Q: The site on this target, a MarR family transcriptional regulator from Haloarculaceae, has a lone aromatic residue, a phenylalanine set among leucines and acidic side chains. The binder is a nanobody.

The target sequence is: MDRPNCPVLAAAVKRYDATGQPVTAASIASALQQRESAVGTRLSRLVDCELLAPADGGYRPTVTGREFLDLEAECGPFIVDIDGDPRS

The starting nanobody is: QVQLQESGGGLVQPGGSLRLSCAASGFTLANANMSWVRQAPGEGREWVSSIIAIGGSTYYADSVKGRFTIARDNVKNTLYLLMDSLKSDDTAVYYCARAKRLRGLDFSSWGQGTQVTVSS

Modelled complex:
């Protein structure tokens, strides 16, 4: 199961739910402590696959993206490839 | 314009196998979340299987799990449903669709359907 986009999608949904505003690559990169360019590439792929949608000022979750996170429960408690960030 | 064309349906005996195809045009199948859905005579629609674009995860209704396999060929822009161990309960018109739900009946576009009949 390929999960390189799981943390980015989960962070985007979490931040969108907390703020009510489209999320930016910069805000997600800061939250995950990853390079903004790498996060931007993953956000673009998530948009292409309809797990996120573009919105004014950033990105918003789709119904499909939320369902994916629910079905892949392992994205949250089972993200075992910890990259050294204790906040993941 | 988005178009989906199913084919490969037909008459098959119980226990038999069949492969359905869904030729996609107007979009890149590799980037789409796709589903198979069926409708038996006189019944509502039933979600069968889905494949997500990213990572390629697959999902199946309990009624077909272990017997059906969803797959896609991104070079041919074609989605497949490989059906093994067919039962009379599998008789239906089968549709492929662009999915808005991974386990359910919310879709942005639909094919025309192909009839599968499992003789009893």
């Amino acid at each position: 199961m390929d999960r390189p986009n799981c943390p980015v999608l989960a962070a985007a949904v979490k931040r969108y739910d907390a703020t009510g505003q489209p999320v930016t690559a910069a805000s997600i990169a800061s939250a995950l402590q990853q390079r903004e360019s790498a996060v931007g590439t993953r956000l673009s792929r998530l948009v292409d696959c309809e797990l996120l949608a573009p919105a004014d000022g950033g990105y918003r979750p789709t119904v499909t993206g939320r369902e994916f996170l629910d079905l892949e429960a392992e994205c949250g408690p089972f993200i075992v490839d910890i990259d050294g960030d204790p906040r993941s | 314009q988005v178009q989906l064309q199913e084919s490969g349906g037909g008459l098959v005996q119980p226990g038999g196998s069949l492969r359905l195809s869904c030729a996609a045009s107007g979009f890149t199948l590799a980037n789409a979340n796709m589903s198979w859905v069926r409708q038996a005579p006189g019944e509502g629609r039933e979600w069968v299987s889905s494949i997500i674009a990213i990572g390629g995860s697959t999902y199946y209704a309990d009624s077909v799990k272990g017997r059906f396999t969803i797959a896609r060929d991104n070079v041919k822009n074609t989605l497949y449903l490989l059906m093994d161990s067919l039962k009379s309960d599998d008789t239906a018109v089968y549709y492929c669709a662009r999915a808005k739900r991974l386990r359910g009946l919310d879709f942005s576009s639909w094919g025309q359907g192909t009839q599968v009949t499992v003789s009893s």

How do they meet?

A: Every structure and outcome here comes from computation, with nothing measured. Numbering runs sequentially along each chain, without an antibody scheme. The binder's CDR2 covers target C49, L51 and F68, while its CDR3 follows the target helix from V63 to L71. Each design modifies the incumbent, the best so far.

Q: Binder A99 in CDR3 only grazes target E50 and T64. True or false: A99T weakens predicted binding.

A: False; it is predicted to bind better and becomes the incumbent. T99 has no steady target contact, so contacts don't explain the gain.

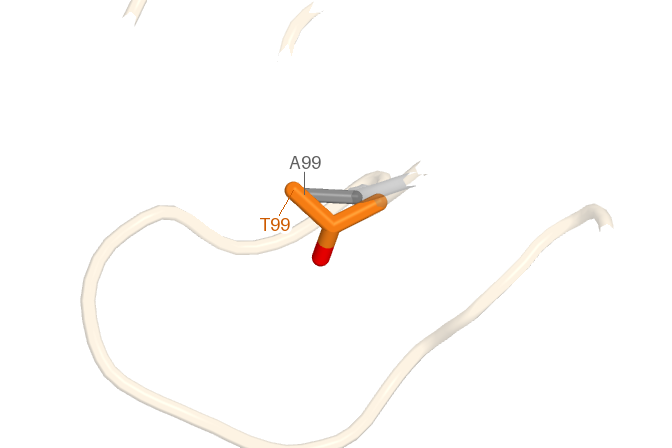
A99T is shown with no target residue near enough to draw; close-ups use gray for old side chains, orange for new and blue for the target. In every panel, a dashed line is a polar contact in that particular model; only those that persist from model to model count as bonds in the text.

Q: Binder I52 rests on target L51 and F68, and binder R101 on target V63. Do I52F and R101A together change the hold?

A: Yes, the modelled hold is far weaker, and no reliable pose emerges. The ring may crowd F68, or alanine may lose the V63 contact.

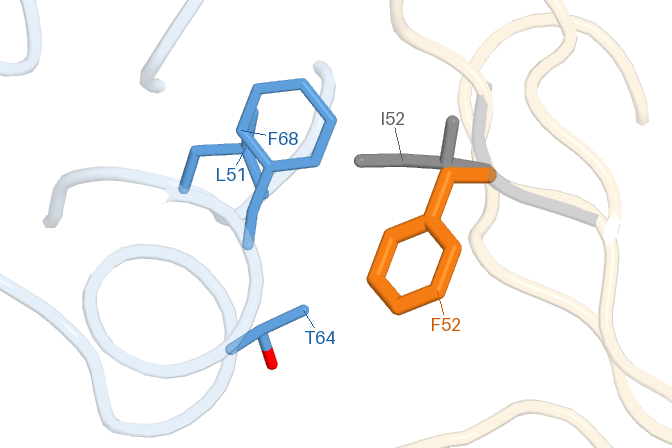
I52F is overlaid on the earlier pose beside target L51, T64 and F68.

Q: Binder G55 in CDR2 skims target M1 and D2. Before I order G55R, does it hurt?

A: Yes, predicted binding suffers greatly, with no dependable pose. Despite the acidic neighbour, there may be too little room for arginine.

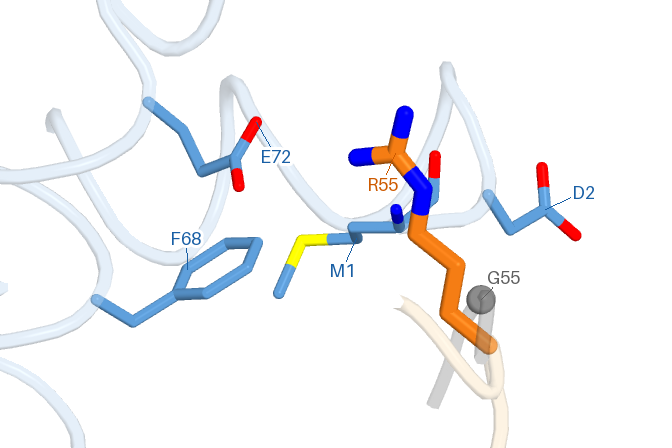
G55R is overlaid on the earlier pose near target M1, D2, F68 and E72.

Q: I52N and R101F alter the binder residues lying against target L51, F68 and V63. True or false: this design falls below the incumbent.

A: True, predicted binding is far worse and the placement uncertain. Polar asparagine probably suits a greasy patch poorly, though R101F may contribute.

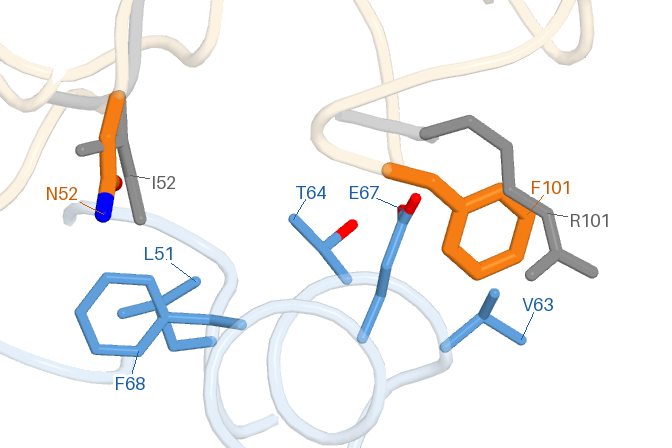
I52N and R101F are overlaid on the earlier pose with target L51, V63 and F68.

Q: Binder A53 sits against target C49. If we swap in A53F, is the hold any different?

A: Yes, it is expected to be much weaker, with no settled pose. A space that fits a methyl group probably cannot take a ring.

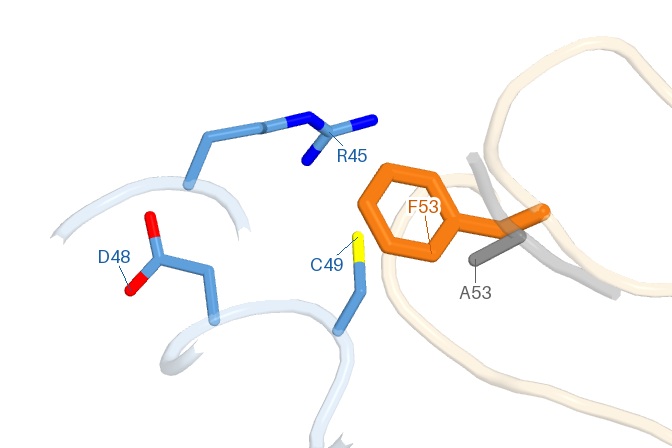
A53F is overlaid on the earlier pose by target R45, D48 and C49.

Q: Binder I54 nestles among target N5, R45, L46 and C49, while G55 brushes target M1 and D2. Would ordering I54Y with G55V cost binding?

A: Yes, a great deal in the prediction, which finds no trustworthy pose. Tyrosine may be too bulky, or valine may strain the loop.

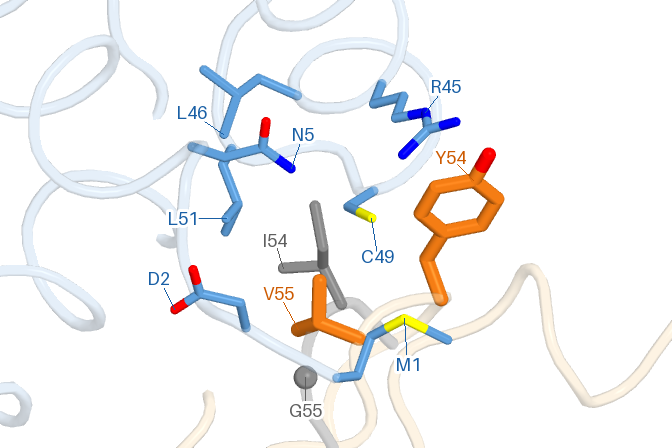
I54Y and G55V appear with target M1, D2, N5, R45, L46 and C49.

Q: I52V shortens the binder side chain on target L51 and F68, and G55N adds one near target M1 and D2. True or false: binding declines.

A: False; predicted binding improves, and both join A99T in the incumbent. V52 keeps only the F68 contact, but binder I54 now also reaches L51 and F68. N55 lies against F68 and hydrogen-bonds to target E72. The smaller valine may let the loop settle while the amide secures its edge, though neither replacement can be credited alone.

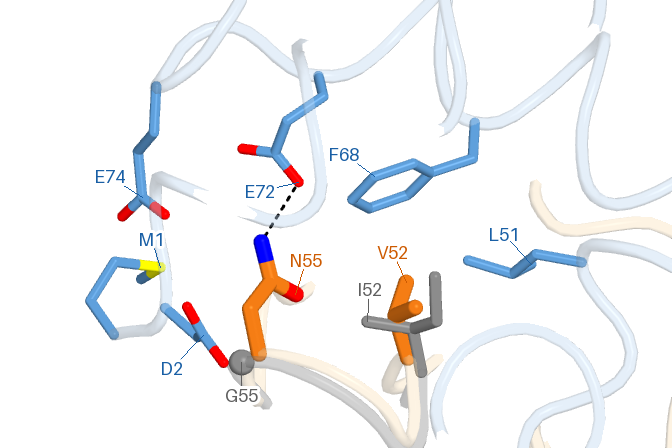
I52V and G55N appear with target D2, L51, F68 and E72.

Q: With binder N55 touching target F68 and E72, does swapping in N55K alter the grip?

A: Yes, the computed grip falls sharply, and the pose is unresolved. Like arginine, lysine may be too long here, however attractive its charge looks beside E72.

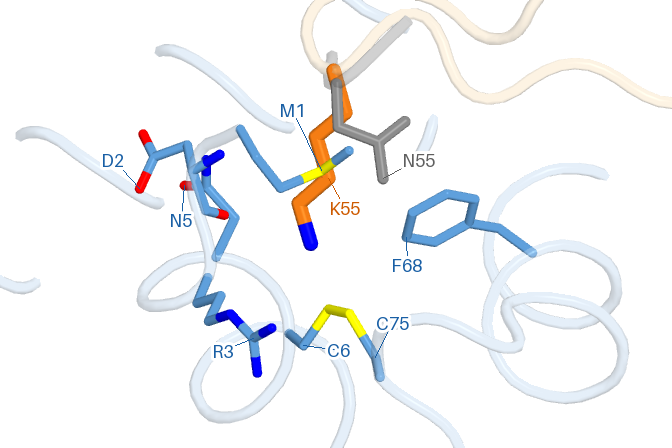
N55K is overlaid on the earlier pose near target D2, R3, N5 and F68.

Q: Binder K100 hydrogen-bonds through its backbone to target T64, and R101 leans on target V63. Before I order K100D with R101Y, is there a penalty?

A: Yes, a large predicted one, without a reliable pose. Aspartate might be repelled by this acidic surface, but its effect cannot be separated from the tyrosine's.

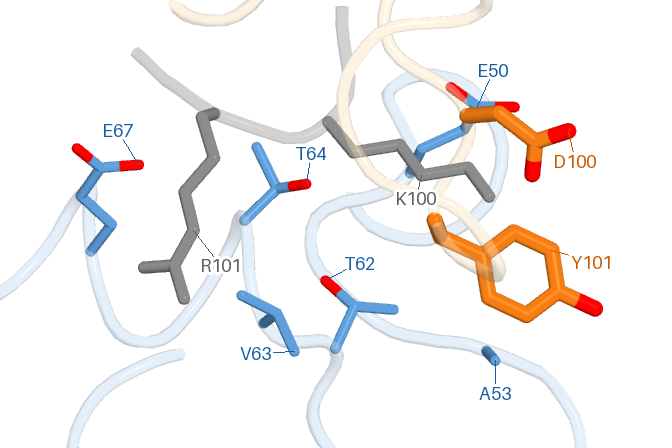
K100D and R101Y are overlaid on the earlier pose with target E50, V63, T64 and E67.

Q: Binder I54 now touches target N5, R45, L46, C49, L51 and F68. True or false: I54R binds less well.

A: True, far less well by prediction, and no clear pose results. It probably forces a charge into a largely hydrophobic hollow.

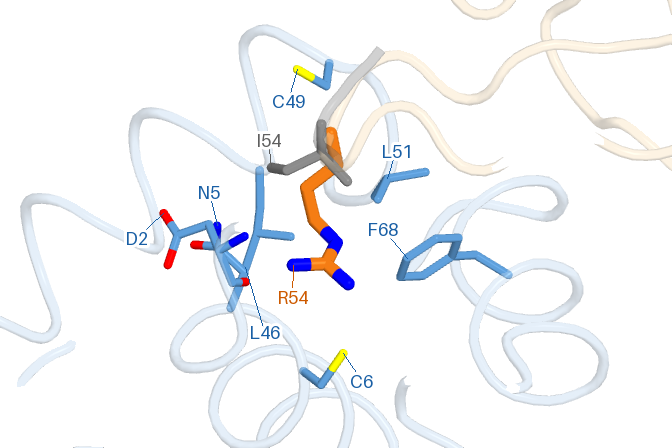
I54R is overlaid on the earlier pose among target N5, L46, C49, L51 and F68.

Q: Binder A53 meets target C49. Binder L102 lies on target T64, E67, F68 and L71, its backbone hydrogen-bonded to E67. Does A53G with L102H hold differently?

A: Yes, the modelled hold is far poorer, with no convincing placement. Histidine may fit leucine's nonpolar seat badly, and glycine may loosen CDR2.

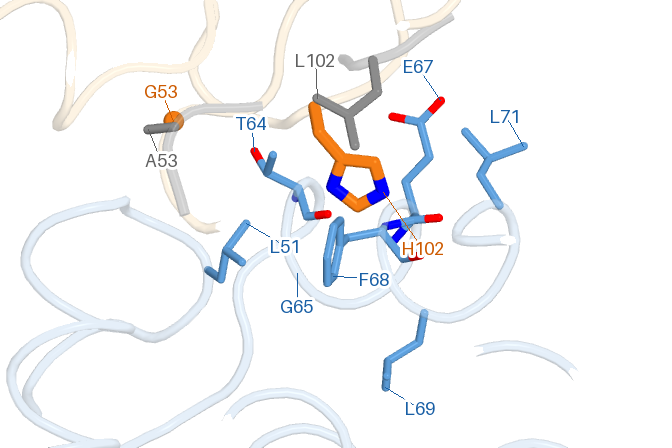
A53G and L102H are overlaid on the earlier pose with target T64, E67, F68 and L71.

Q: Binder A30 in CDR1 hardly reaches target R45, and binder R98 forms a salt bridge with target E50. If I order A30S with R98H, does binding suffer?

A: No, the pair is predicted to be essentially neutral, and the incumbent stays. The S30 backbone hydrogen-bonds to R45, and H98 hydrogen-bonds to E50. These bonds may offset the lost salt bridge, or both changes may matter little.

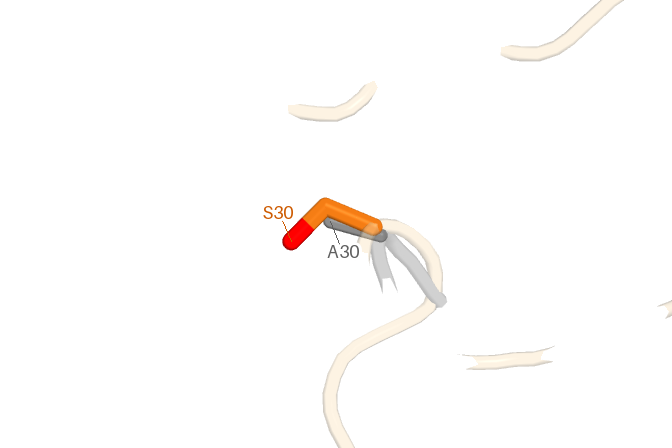
A30S is shown with no target residue close enough to draw.

Q: True or false: A30V, at that same glancing contact with target R45, weakens binding.

A: False; it is expected to bind about as well, and is not carried forward. V30 still only grazes R45, suggesting a tolerant rim position.

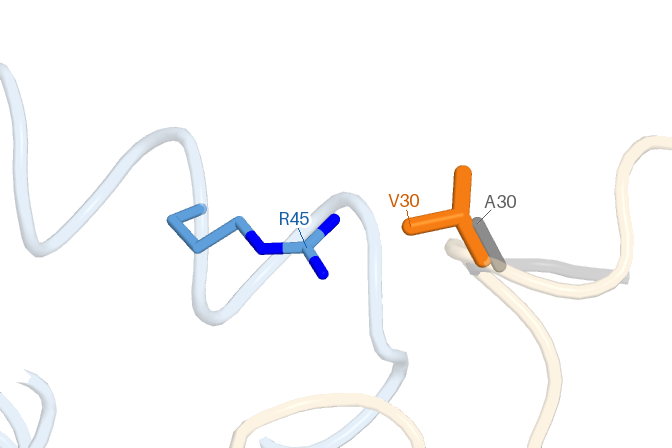
A30V appears beside target R45.

Q: Binder L102 covers target T64, E67, F68 and L71. Its neighbour R103 touches L71 and makes a backbone hydrogen bond to E67. Does swapping in L102N with R103K change the hold?

A: Yes, the predicted hold drops steeply, leaving no dependable pose. Since lysine keeps the charge, losing leucine's hydrophobic surface is the likelier cause, though unproven.

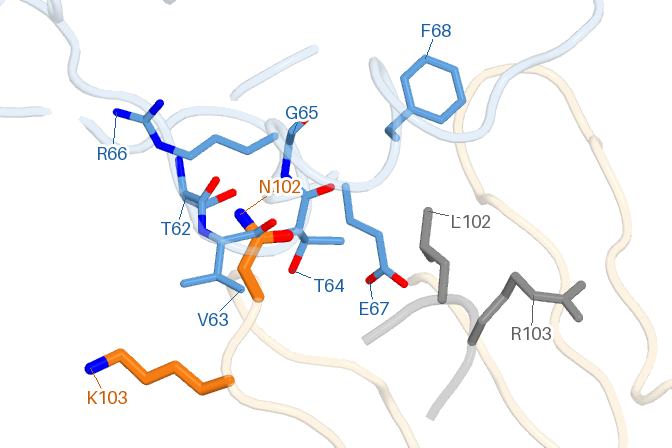
L102N and R103K are overlaid on the earlier pose with target T64, E67 and F68.

Q: Binder V52 contacts target F68, and R101 contacts target V63. Before V52Q with R101Q goes on my order sheet, does it hurt?

A: Yes, computed binding is far worse and the pose uncertain. A polar group beside F68 may be unwelcome, but R101Q could also be responsible.

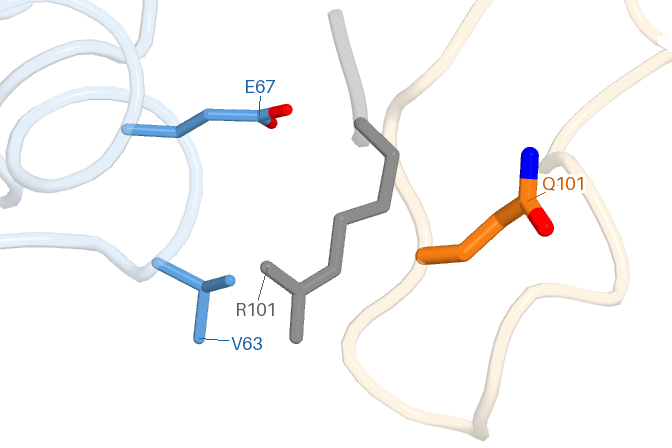
R101Q is overlaid on the earlier pose near target V63 and E67.

Q: True or false: A53V, enlarging the binder residue against target C49, falls short of the incumbent.

A: True, it is predicted to bind less well, though the loss is milder than with phenylalanine. V53 still meets C49, so its branches probably crowd a tight fit.

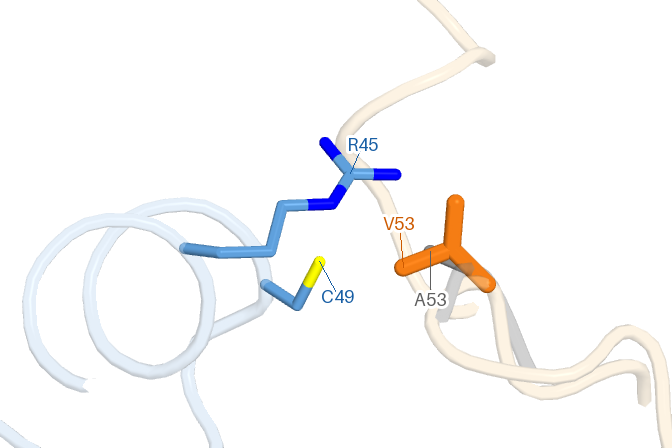
A53V appears with target R45 and C49, the old binder overlaid on the new pose.

Q: Which design is best overall?

A: The one carrying I52V, G55N and A99T. Its predicted binding is far better than the start's, and its interface is modelled with confidence.

Its sequence is: QVQLQESGGGLVQPGGSLRLSCAASGFTLANANMSWVRQAPGEGREWVSSIVAINGSTYYADSVKGRFTIARDNVKNTLYLLMDSLKSDDTAVYYCARTKRLRGLDFSSWGQGTQVTVSS

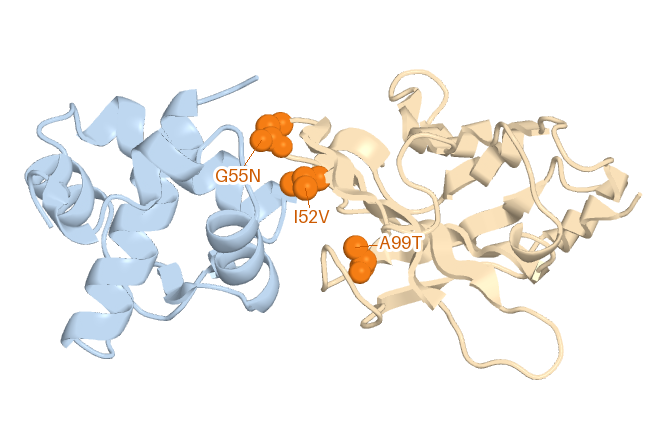
The whole final complex shows the target in pale blue and the binder in pale orange, with side chains that differ from the start as orange spheres.

Q: What does this target want from a binder?

A: The predictions favor aliphatic side chains around target F68, supplied by binder V52, I54 and L102, with a small A53 against target C49. Polar contacts border that core: binder N55, S57 and Y59 hydrogen-bond to target E72, binder N31 and N33 to target R45 and the C49 backbone respectively, and binder R98 pairs with target E50. The CDR3 backbone bonds to target T64 and E67. Threonine is favored at binder position 99 for no evident reason, while position 30 tolerates small replacements.

On the binder, the predictions disfavor bulk at 53, arginine at 54 and long cationic side chains at 55. Designs with aromatic or polar residues at 52, polar residues at 102 or a replaced R101 also fare badly, though those replacements only come in pairs, so each one's share is uncertain.